# An antibody Fv against the phage regulator AlpA

Target, the phage transcriptional regulator AlpA from Spirochaetales (possibly a single domain): MEAVQKPLDVDGAAQFTGLKKSYLYKLIHLGKIPCYKPTGGKVFFTQADLETFIFRGRQSADYEIRNGMDTQLTRGVV

Starting Fv: VH: QVQLLQSGAELVRPGSSVKISCKASGYTFTDHNMHWVKQRPGQGLEWIGQIKPSNGNTHYNGNFRDKATLTADKSSSTAYMHLSSLTSEDSAVYFCARGGKGDNVLAYWGQGTLVTVSA VL: DIQMTQSPASLSVSVGETVTITCRASENIDEELIWYQQKQGKSPQLLVYAASILADGVPSRFSGSGSGTQYSLKINSLQSEDFGSYYCQHNDNTSSTFGAGTKLEIK

Predicted structure:
């Protein structure tokens, strides 16, 4: 079965990500998130691109560090 | 720092043409649309059009479609606007302005170029 | 094309007052509304985009708000350097419309 990407407008993207619409517009302005303007007016996103943005910069949990899944050294880790 | 430096003032006769330049620096020229805006003395702002420097695609205000031609030279990071068949109605200050990376919010403006059309 | 109706056309106010300028779009513009300030003889400067985001370096006495078709720019505790003209704008990928402007004069 081929996956069909569901387009989300700015309202849908805000609802999906939990981010404010104004923040999404700021990300667009700065070029920090992919978007689509098929008719030149309205802005759309794919769920995949929103997920990619939201889940960037994953921080490992203590159990992952303890089990050797991530070997980070940070100042002030207690 | 982003800078848009426009060519100097022009005094021209009716029926002639003029080409205004806008030299961009401090950013990747092909990453942002360039816009042009007209302001007659004591009047408001009027959008002329935009160009995408990466591919040369343009969009115009319908009032300027037969008046203005927008071009961009990637090698010199310079946008140009050619105004043809000049009349007294074309006497104005013309600004270039740079859009955002993913939108057309005009955060950076050139200093303006005064064009005076005088018989 | 979307029409932008800006009001008032002019205001005469004193330093320290609070000013509100409005902009009405002919249709829902989904908070894609921009505000500019232009001082006499200068280029326009970005104040607000996305209806409510202050551009870098803009004093916090400026604020934008609104949704749908109705938008406002508010200046709290007006300063002498705030006089000039103010413009709203809506842009999409292919076109742009400015409001007619509001001239803010210090009394």

The site comprised a helical face of the target, bearing K21, S22, Y25, K26, I28 and H29, and a loop running from K37 to V43. In the starting design, CDR-H3 lay against target H29, CDR-L1 and CDR-L2 covered the helix around Y25, and CDR-L3 met the loop. Numbering is sequential along each chain. All structures and outcomes were computed, and none was tested experimentally.

## CDR-H3 and the light-chain contacts

Heavy-chain G102Q and D103L with light-chain Y49E sharply reduced predicted affinity relative to the starting design, which served as the current lead. The backbone of heavy-chain G102 had hydrogen-bonded to target I28 and K37, while D103 had bonded to target H29. Light-chain Y49 had rested on target K26 and H29. The variant could not be placed reliably, so its contacts were unknown.

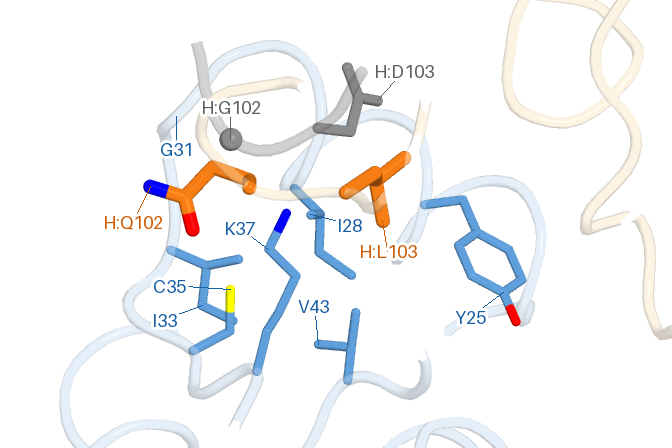
Heavy-chain G102Q and D103L near target Y25, I28 and K37, with old side chains gray, new ones orange and target residues blue. Only one of the repeated predictions is pictured each time, with dashes for its possible hydrogen bonds; only those that persist from model to model count as bonds in the text.

Judged against the current lead, heavy-chain D103V with light-chain D92Q conferred greatly diminished predicted binding. Valine cannot reproduce the aspartate's hydrogen bond to target H29, and light-chain D92 had lain against target G40 and G41. No dependable model of the complex emerged.

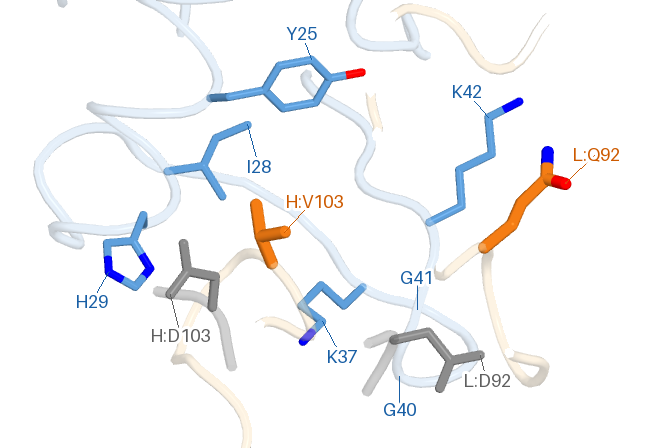
Heavy-chain D103V and light-chain D92Q with target H29, G40 and G41.

Heavy-chain D103W with light-chain T94L likely made the Fv a much looser binder, and its position was uncertain. The threonine had only grazed target T39 and G40, which made the bulky replacement of the bonding aspartate the more plausible cause.

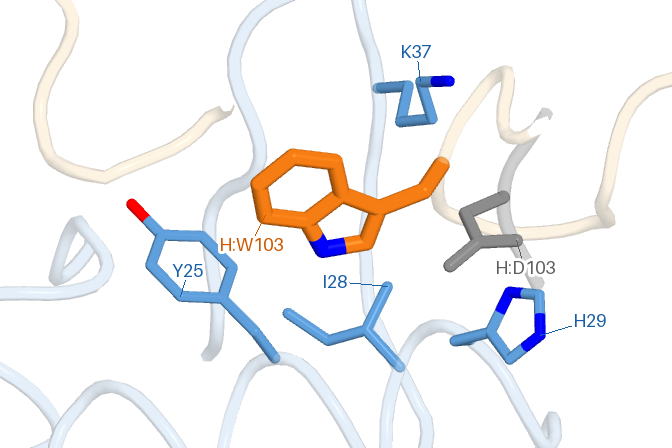
Heavy-chain D103W beside target Y25, I28, H29 and K37.

Light-chain D92Y and N93G were together about neutral for predicted affinity. The tyrosine only brushed target K42, and the glycine gave up the asparagine's packing and backbone bond to target G40. Light-chain T94 settled against G40, perhaps in compensation.

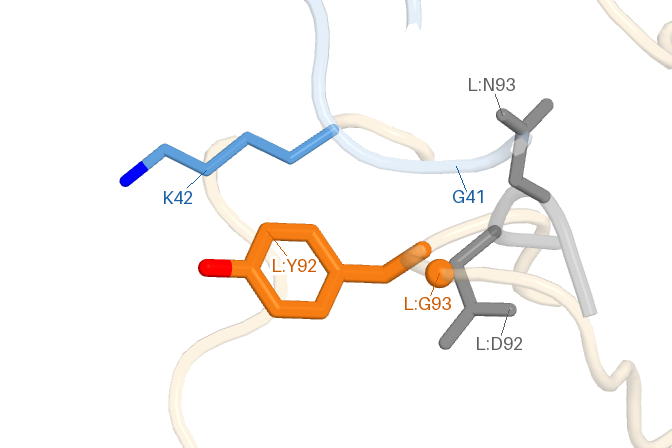
Light-chain D92Y and N93G near target G41 and K42, with the old binder superimposed on the new pose.

Heavy-chain D103T with light-chain Y49F and I53M conferred far weaker predicted binding. Light-chain I53 had packed against target S22 and K26, next to Y49. Threonine is polar but lacks aspartate's charge and reach, although with no reliable model the three effects could not be separated.

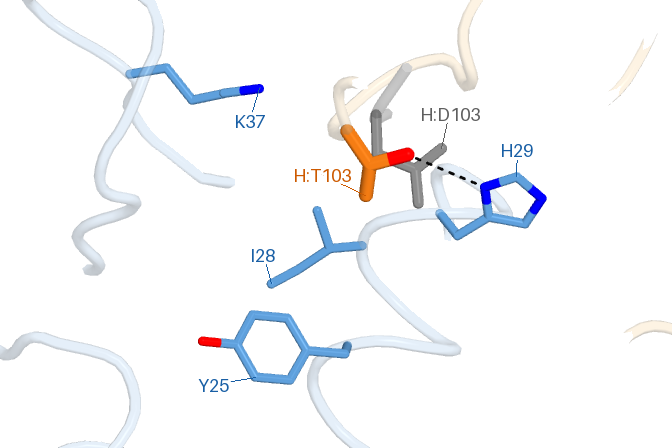
Heavy-chain D103T beside target Y25, I28, H29 and K37.

Heavy-chain G102S with light-chain S52R likely loosened binding and left the orientation unresolved. Light-chain S52 had made only glancing contact with target S22. Serine may have crowded the close backbone approach at heavy-chain 102, or arginine may have been unwelcome near a lysine-rich helix.

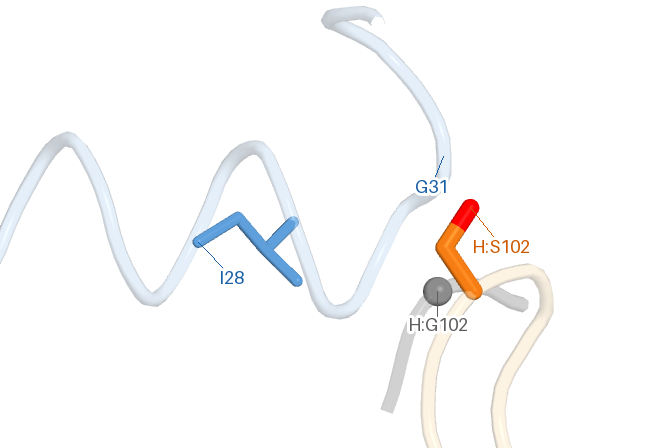
Heavy-chain G102S near target I28 and G31.

Light-chain S52P and N93I left predicted affinity essentially unchanged. Proline packed against target S22, while isoleucine lost the contact with target K37 but kept the backbone bond to G40. That bond evidently did not need an asparagine side chain.

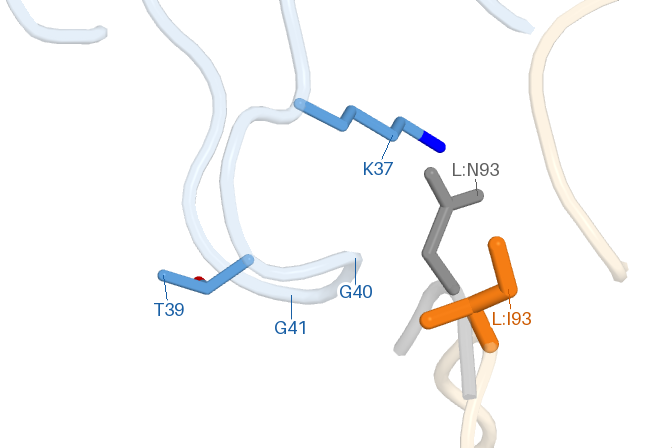
Light-chain N93I beside target K37, T39, G40 and G41.

Heavy-chain V105A with light-chain D30W conferred greatly diminished predicted binding, with no trustworthy placement. The valine had packed on target H29. The aspartate, although near the like-charged target D11, had formed a salt bridge with K21 and hydrogen bonds with Y25. Lost packing, lost charge or added bulk could each have contributed.

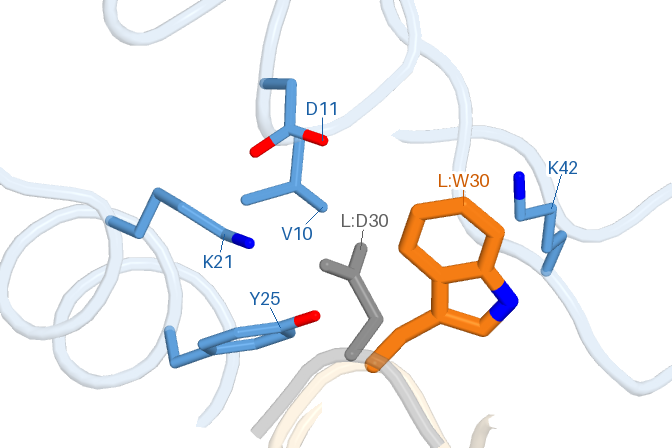
Light-chain D30W, superimposed on the earlier pose, near target D11, K21 and Y25.

Heavy-chain G102E with light-chain N93T likely made a much looser binder, and its contacts could not be assigned. Other residues had been tolerated at light-chain 93, so suspicion fell on the glutamate, which added bulk and charge where glycine had approached target I28.

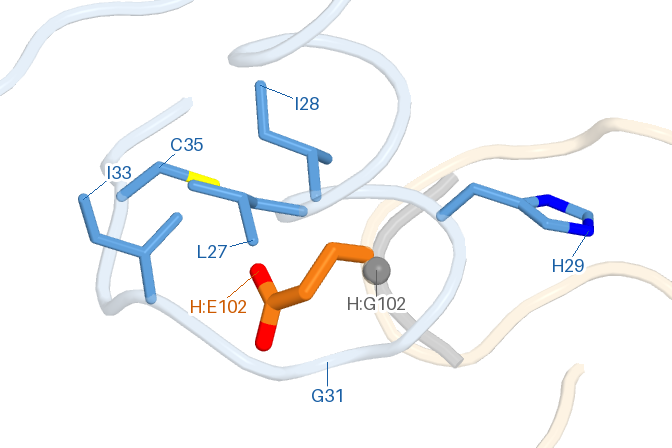
Heavy-chain G102E, superimposed on the earlier pose, near target I28, H29 and G31.

Heavy-chain G100S with light-chain D92L reduced predicted affinity and gave no settled model. The glycine had scarcely reached target H29, and the aspartate had packed on target G40 and G41. These contacts did not clearly explain the loss.

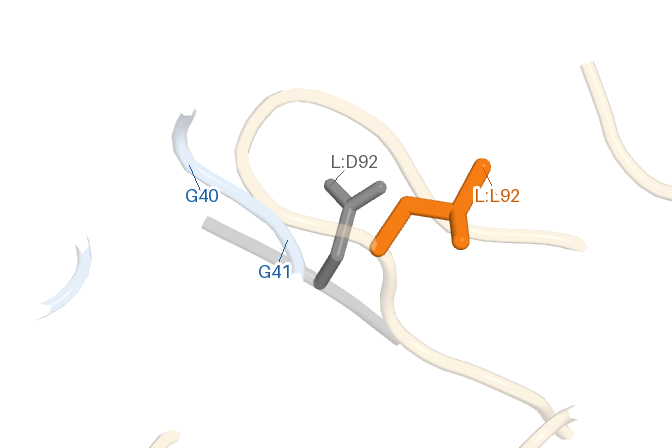
Light-chain D92L, superimposed on the earlier pose, beside target G40 and G41.

Light-chain N93M and T94A conferred no appreciable change in predicted binding. Methionine preserved the backbone bond and packing at target G40, and alanine skimmed target T39 and G40 much as threonine had.

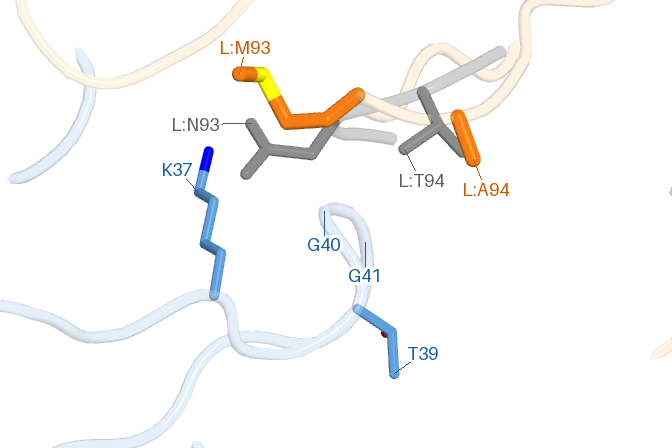
Light-chain N93M and T94A beside target K37, T39, G40 and G41.

Heavy-chain G100M with light-chain D30T and I53L likely loosened binding. Threonine removed the charge that had paired with target K21, leucine reshaped the side chain facing target S22 and K26, and methionine filled a glycine position in CDR-H3. The pose was too uncertain to apportion the effect.

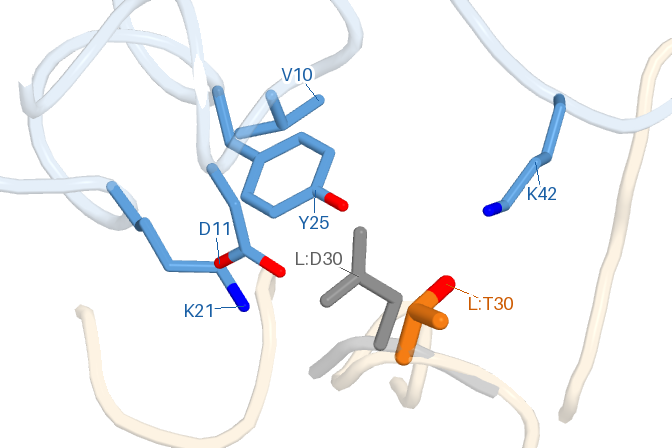
Light-chain D30T, superimposed on the earlier pose, near target D11, K21 and Y25.

Heavy-chain G102S with light-chain T94I lowered predicted affinity, again without a credible pose. Light-chain T94 had been peripheral to the target loop. G102S had now fared poorly with two different partners, suggesting that even a small side chain hindered the backbone bonding to target I28.

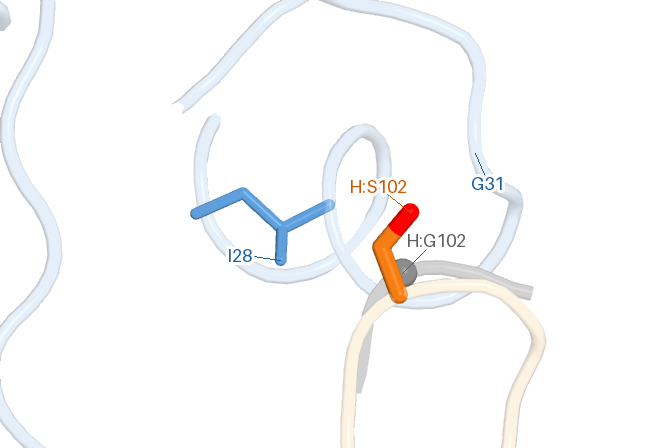
Heavy-chain G102S near target I28 and G31.

## Around target H29 and the K37–V43 loop

Heavy-chain A107N with light-chain N93G conferred improved predicted binding and became the current lead. The alanine had made no steady contact, whereas asparagine hydrogen-bonded to and packed on target H29. Heavy-chain K101 also reached target L30. In the light chain, G93 lost the backbone bond to target G40, T94 packed there instead, and Y49 left target K26. The added polar partner for the histidine was a plausible source of the gain, but A107N was not tested alone.

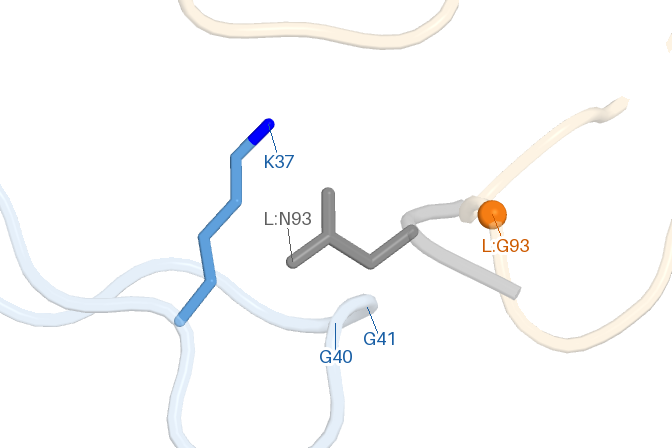
Light-chain N93G beside target K37, G40 and G41.

Light-chain E32Y, D92Y and T94Y likely made the Fv a much tighter binder, and all were carried forward into the current lead. Where E32 had packed only on target Y25, Y32 also covered G41 and K42 and hydrogen-bonded to the V43 backbone. Light-chain Y92 shifted from target G41 to K42, and Y94 extended from G40 to T39, each packing on its new partner and forming a backbone-to-backbone bond with it.

Nearby, heavy-chain N104 bonded to the target G40 backbone. Light-chain D30 switched its salt bridge from target K21 to K42, leaving the vicinity of D11 and losing a hydrogen bond to Y25. Flat aromatic rings plausibly suited the exposed backbone of this glycine-rich loop. Since the earlier D92Y variant had been neutral, the tyrosines may have acted cooperatively.

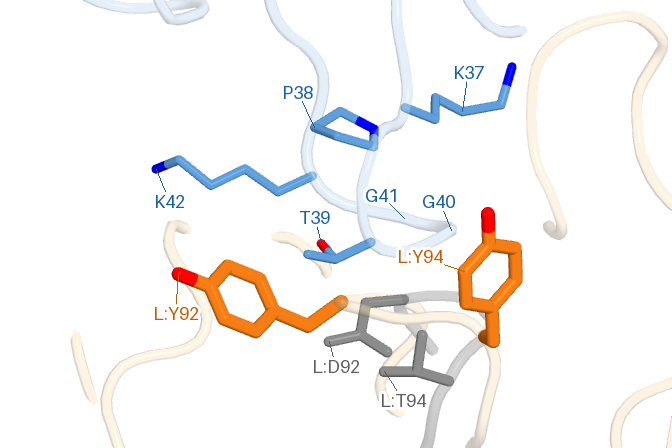
Light-chain D92Y and T94Y along the target loop from K37 to K42.

Heavy-chain D103V with light-chain Y32W and Y92L sharply reduced predicted affinity, and the complex could not be modelled with confidence. Valine again removed a polar partner of target H29. Tryptophan lacked the hydroxyl that had presumably bonded to target V43, and leucine replaced the ring lying against target K42.

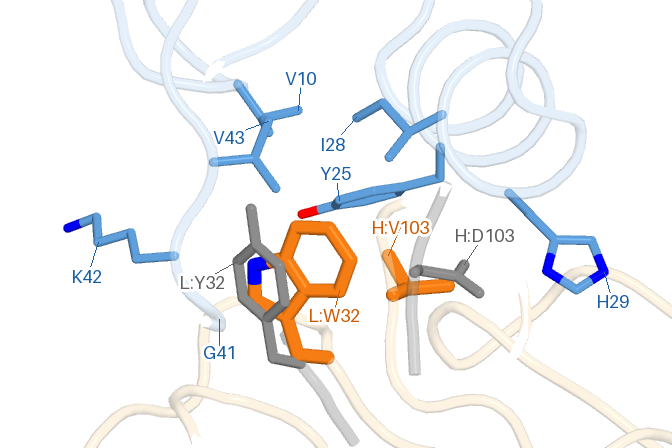
Light-chain Y32W and heavy-chain D103V with target Y25, H29, K42 and V43.

## The K21–K26 helix and CDR-L3

Light-chain I53V and G93N conferred improved predicted binding and were retained in the current lead. The smaller valine kept its contact with target S22 and exchanged Y25 for K26. The restored asparagine packed on target T39, where glycine had only skimmed the loop, while light-chain D30 lost its backbone bond to target Y25. A closer fit at either position could have explained the gain.

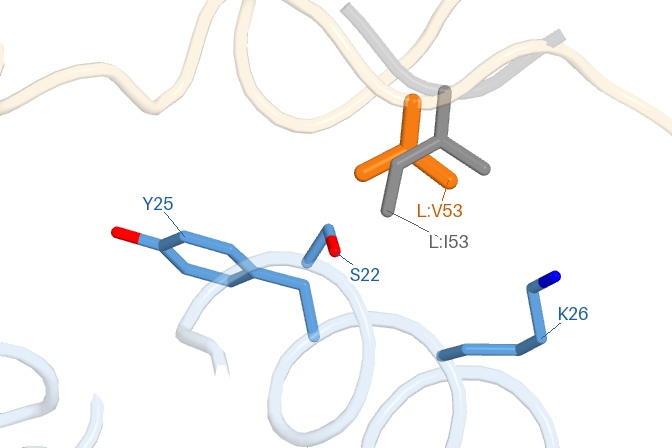
Light-chain I53V against target S22, Y25 and K26.

Light-chain E31W and Y92E likely made the Fv a far looser binder. Tryptophan packed on target K21, S22 and Y25 but gave up the salt bridge to K21. Glutamate lost the tyrosine's packing and backbone bond at target K42 and lay on G41 instead. Light-chain D30 swung from K42 back to K21, while light-chain Y32 and heavy-chain N104 each lost a loop contact. Hydrogen bonds gained at target Y25 and T39 apparently did not make up for the weakened hold on the loop.

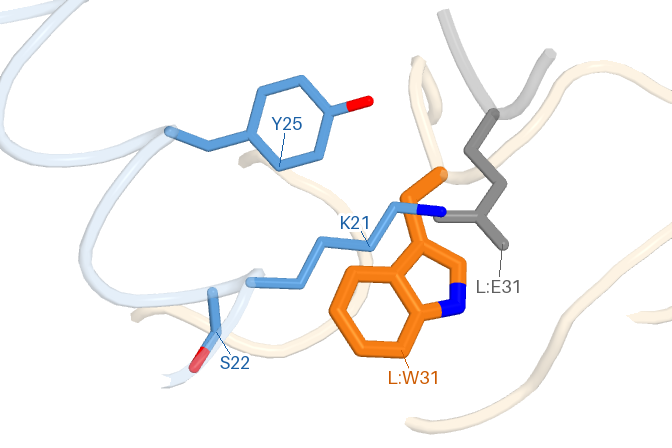
Light-chain E31W against target K21, S22 and Y25.

## Requirements of the site

The best design carried heavy-chain A107N and light-chain E32Y, I53V, D92Y and T94Y. It was predicted to bind far better than the starting Fv, with a confidently modelled interface.

Final Fv: VH: QVQLLQSGAELVRPGSSVKISCKASGYTFTDHNMHWVKQRPGQGLEWIGQIKPSNGNTHYNGNFRDKATLTADKSSSTAYMHLSSLTSEDSAVYFCARGGKGDNVLNYWGQGTLVTVSA VL: DIQMTQSPASLSVSVGETVTITCRASENIDEYLIWYQQKQGKSPQLLVYAASVLADGVPSRFSGSGSGTQYSLKINSLQSEDFGSYYCQHNYNYSSTFGAGTKLEIK

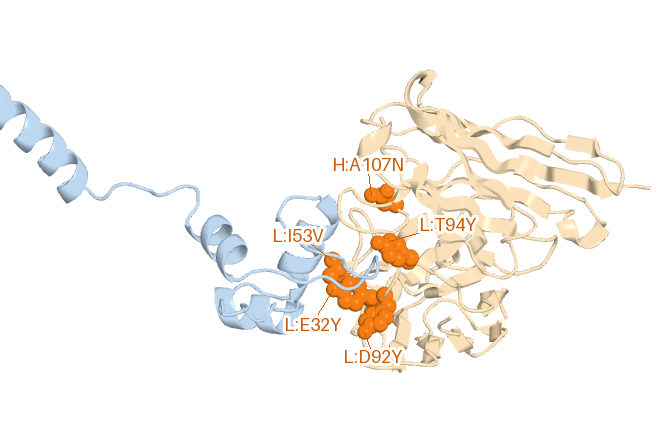
The final complex, with the target pale blue, the binder pale orange and side chains that differ from the start shown as orange spheres.

At target H29, the predictions favored polar partners at heavy-chain D103 and N107, with packing from heavy-chain V105 and light-chain Y49. They also favored glycine at heavy-chain 102, where the backbone bonded directly to the target.

Along the target's T39–V43 stretch, they favored tyrosines at light-chain 32, 92 and 94, combining ring packing with hydrogen bonds to the target backbone. Acidic residues at light-chain 30 and 31 paired with target K42 and K21, and a compact valine at light-chain 53 fitted against target S22 and K26. Light-chain 93 was comparatively permissive, with asparagine in the best design.

The predictions argued against replacing heavy-chain G100, G102 or D103, removing the light-chain acids at 30 and 31, or exchanging the tyrosines at light-chain 32, 49 and 92. Because every variant combined substitutions, these preferences for individual positions remained inferences.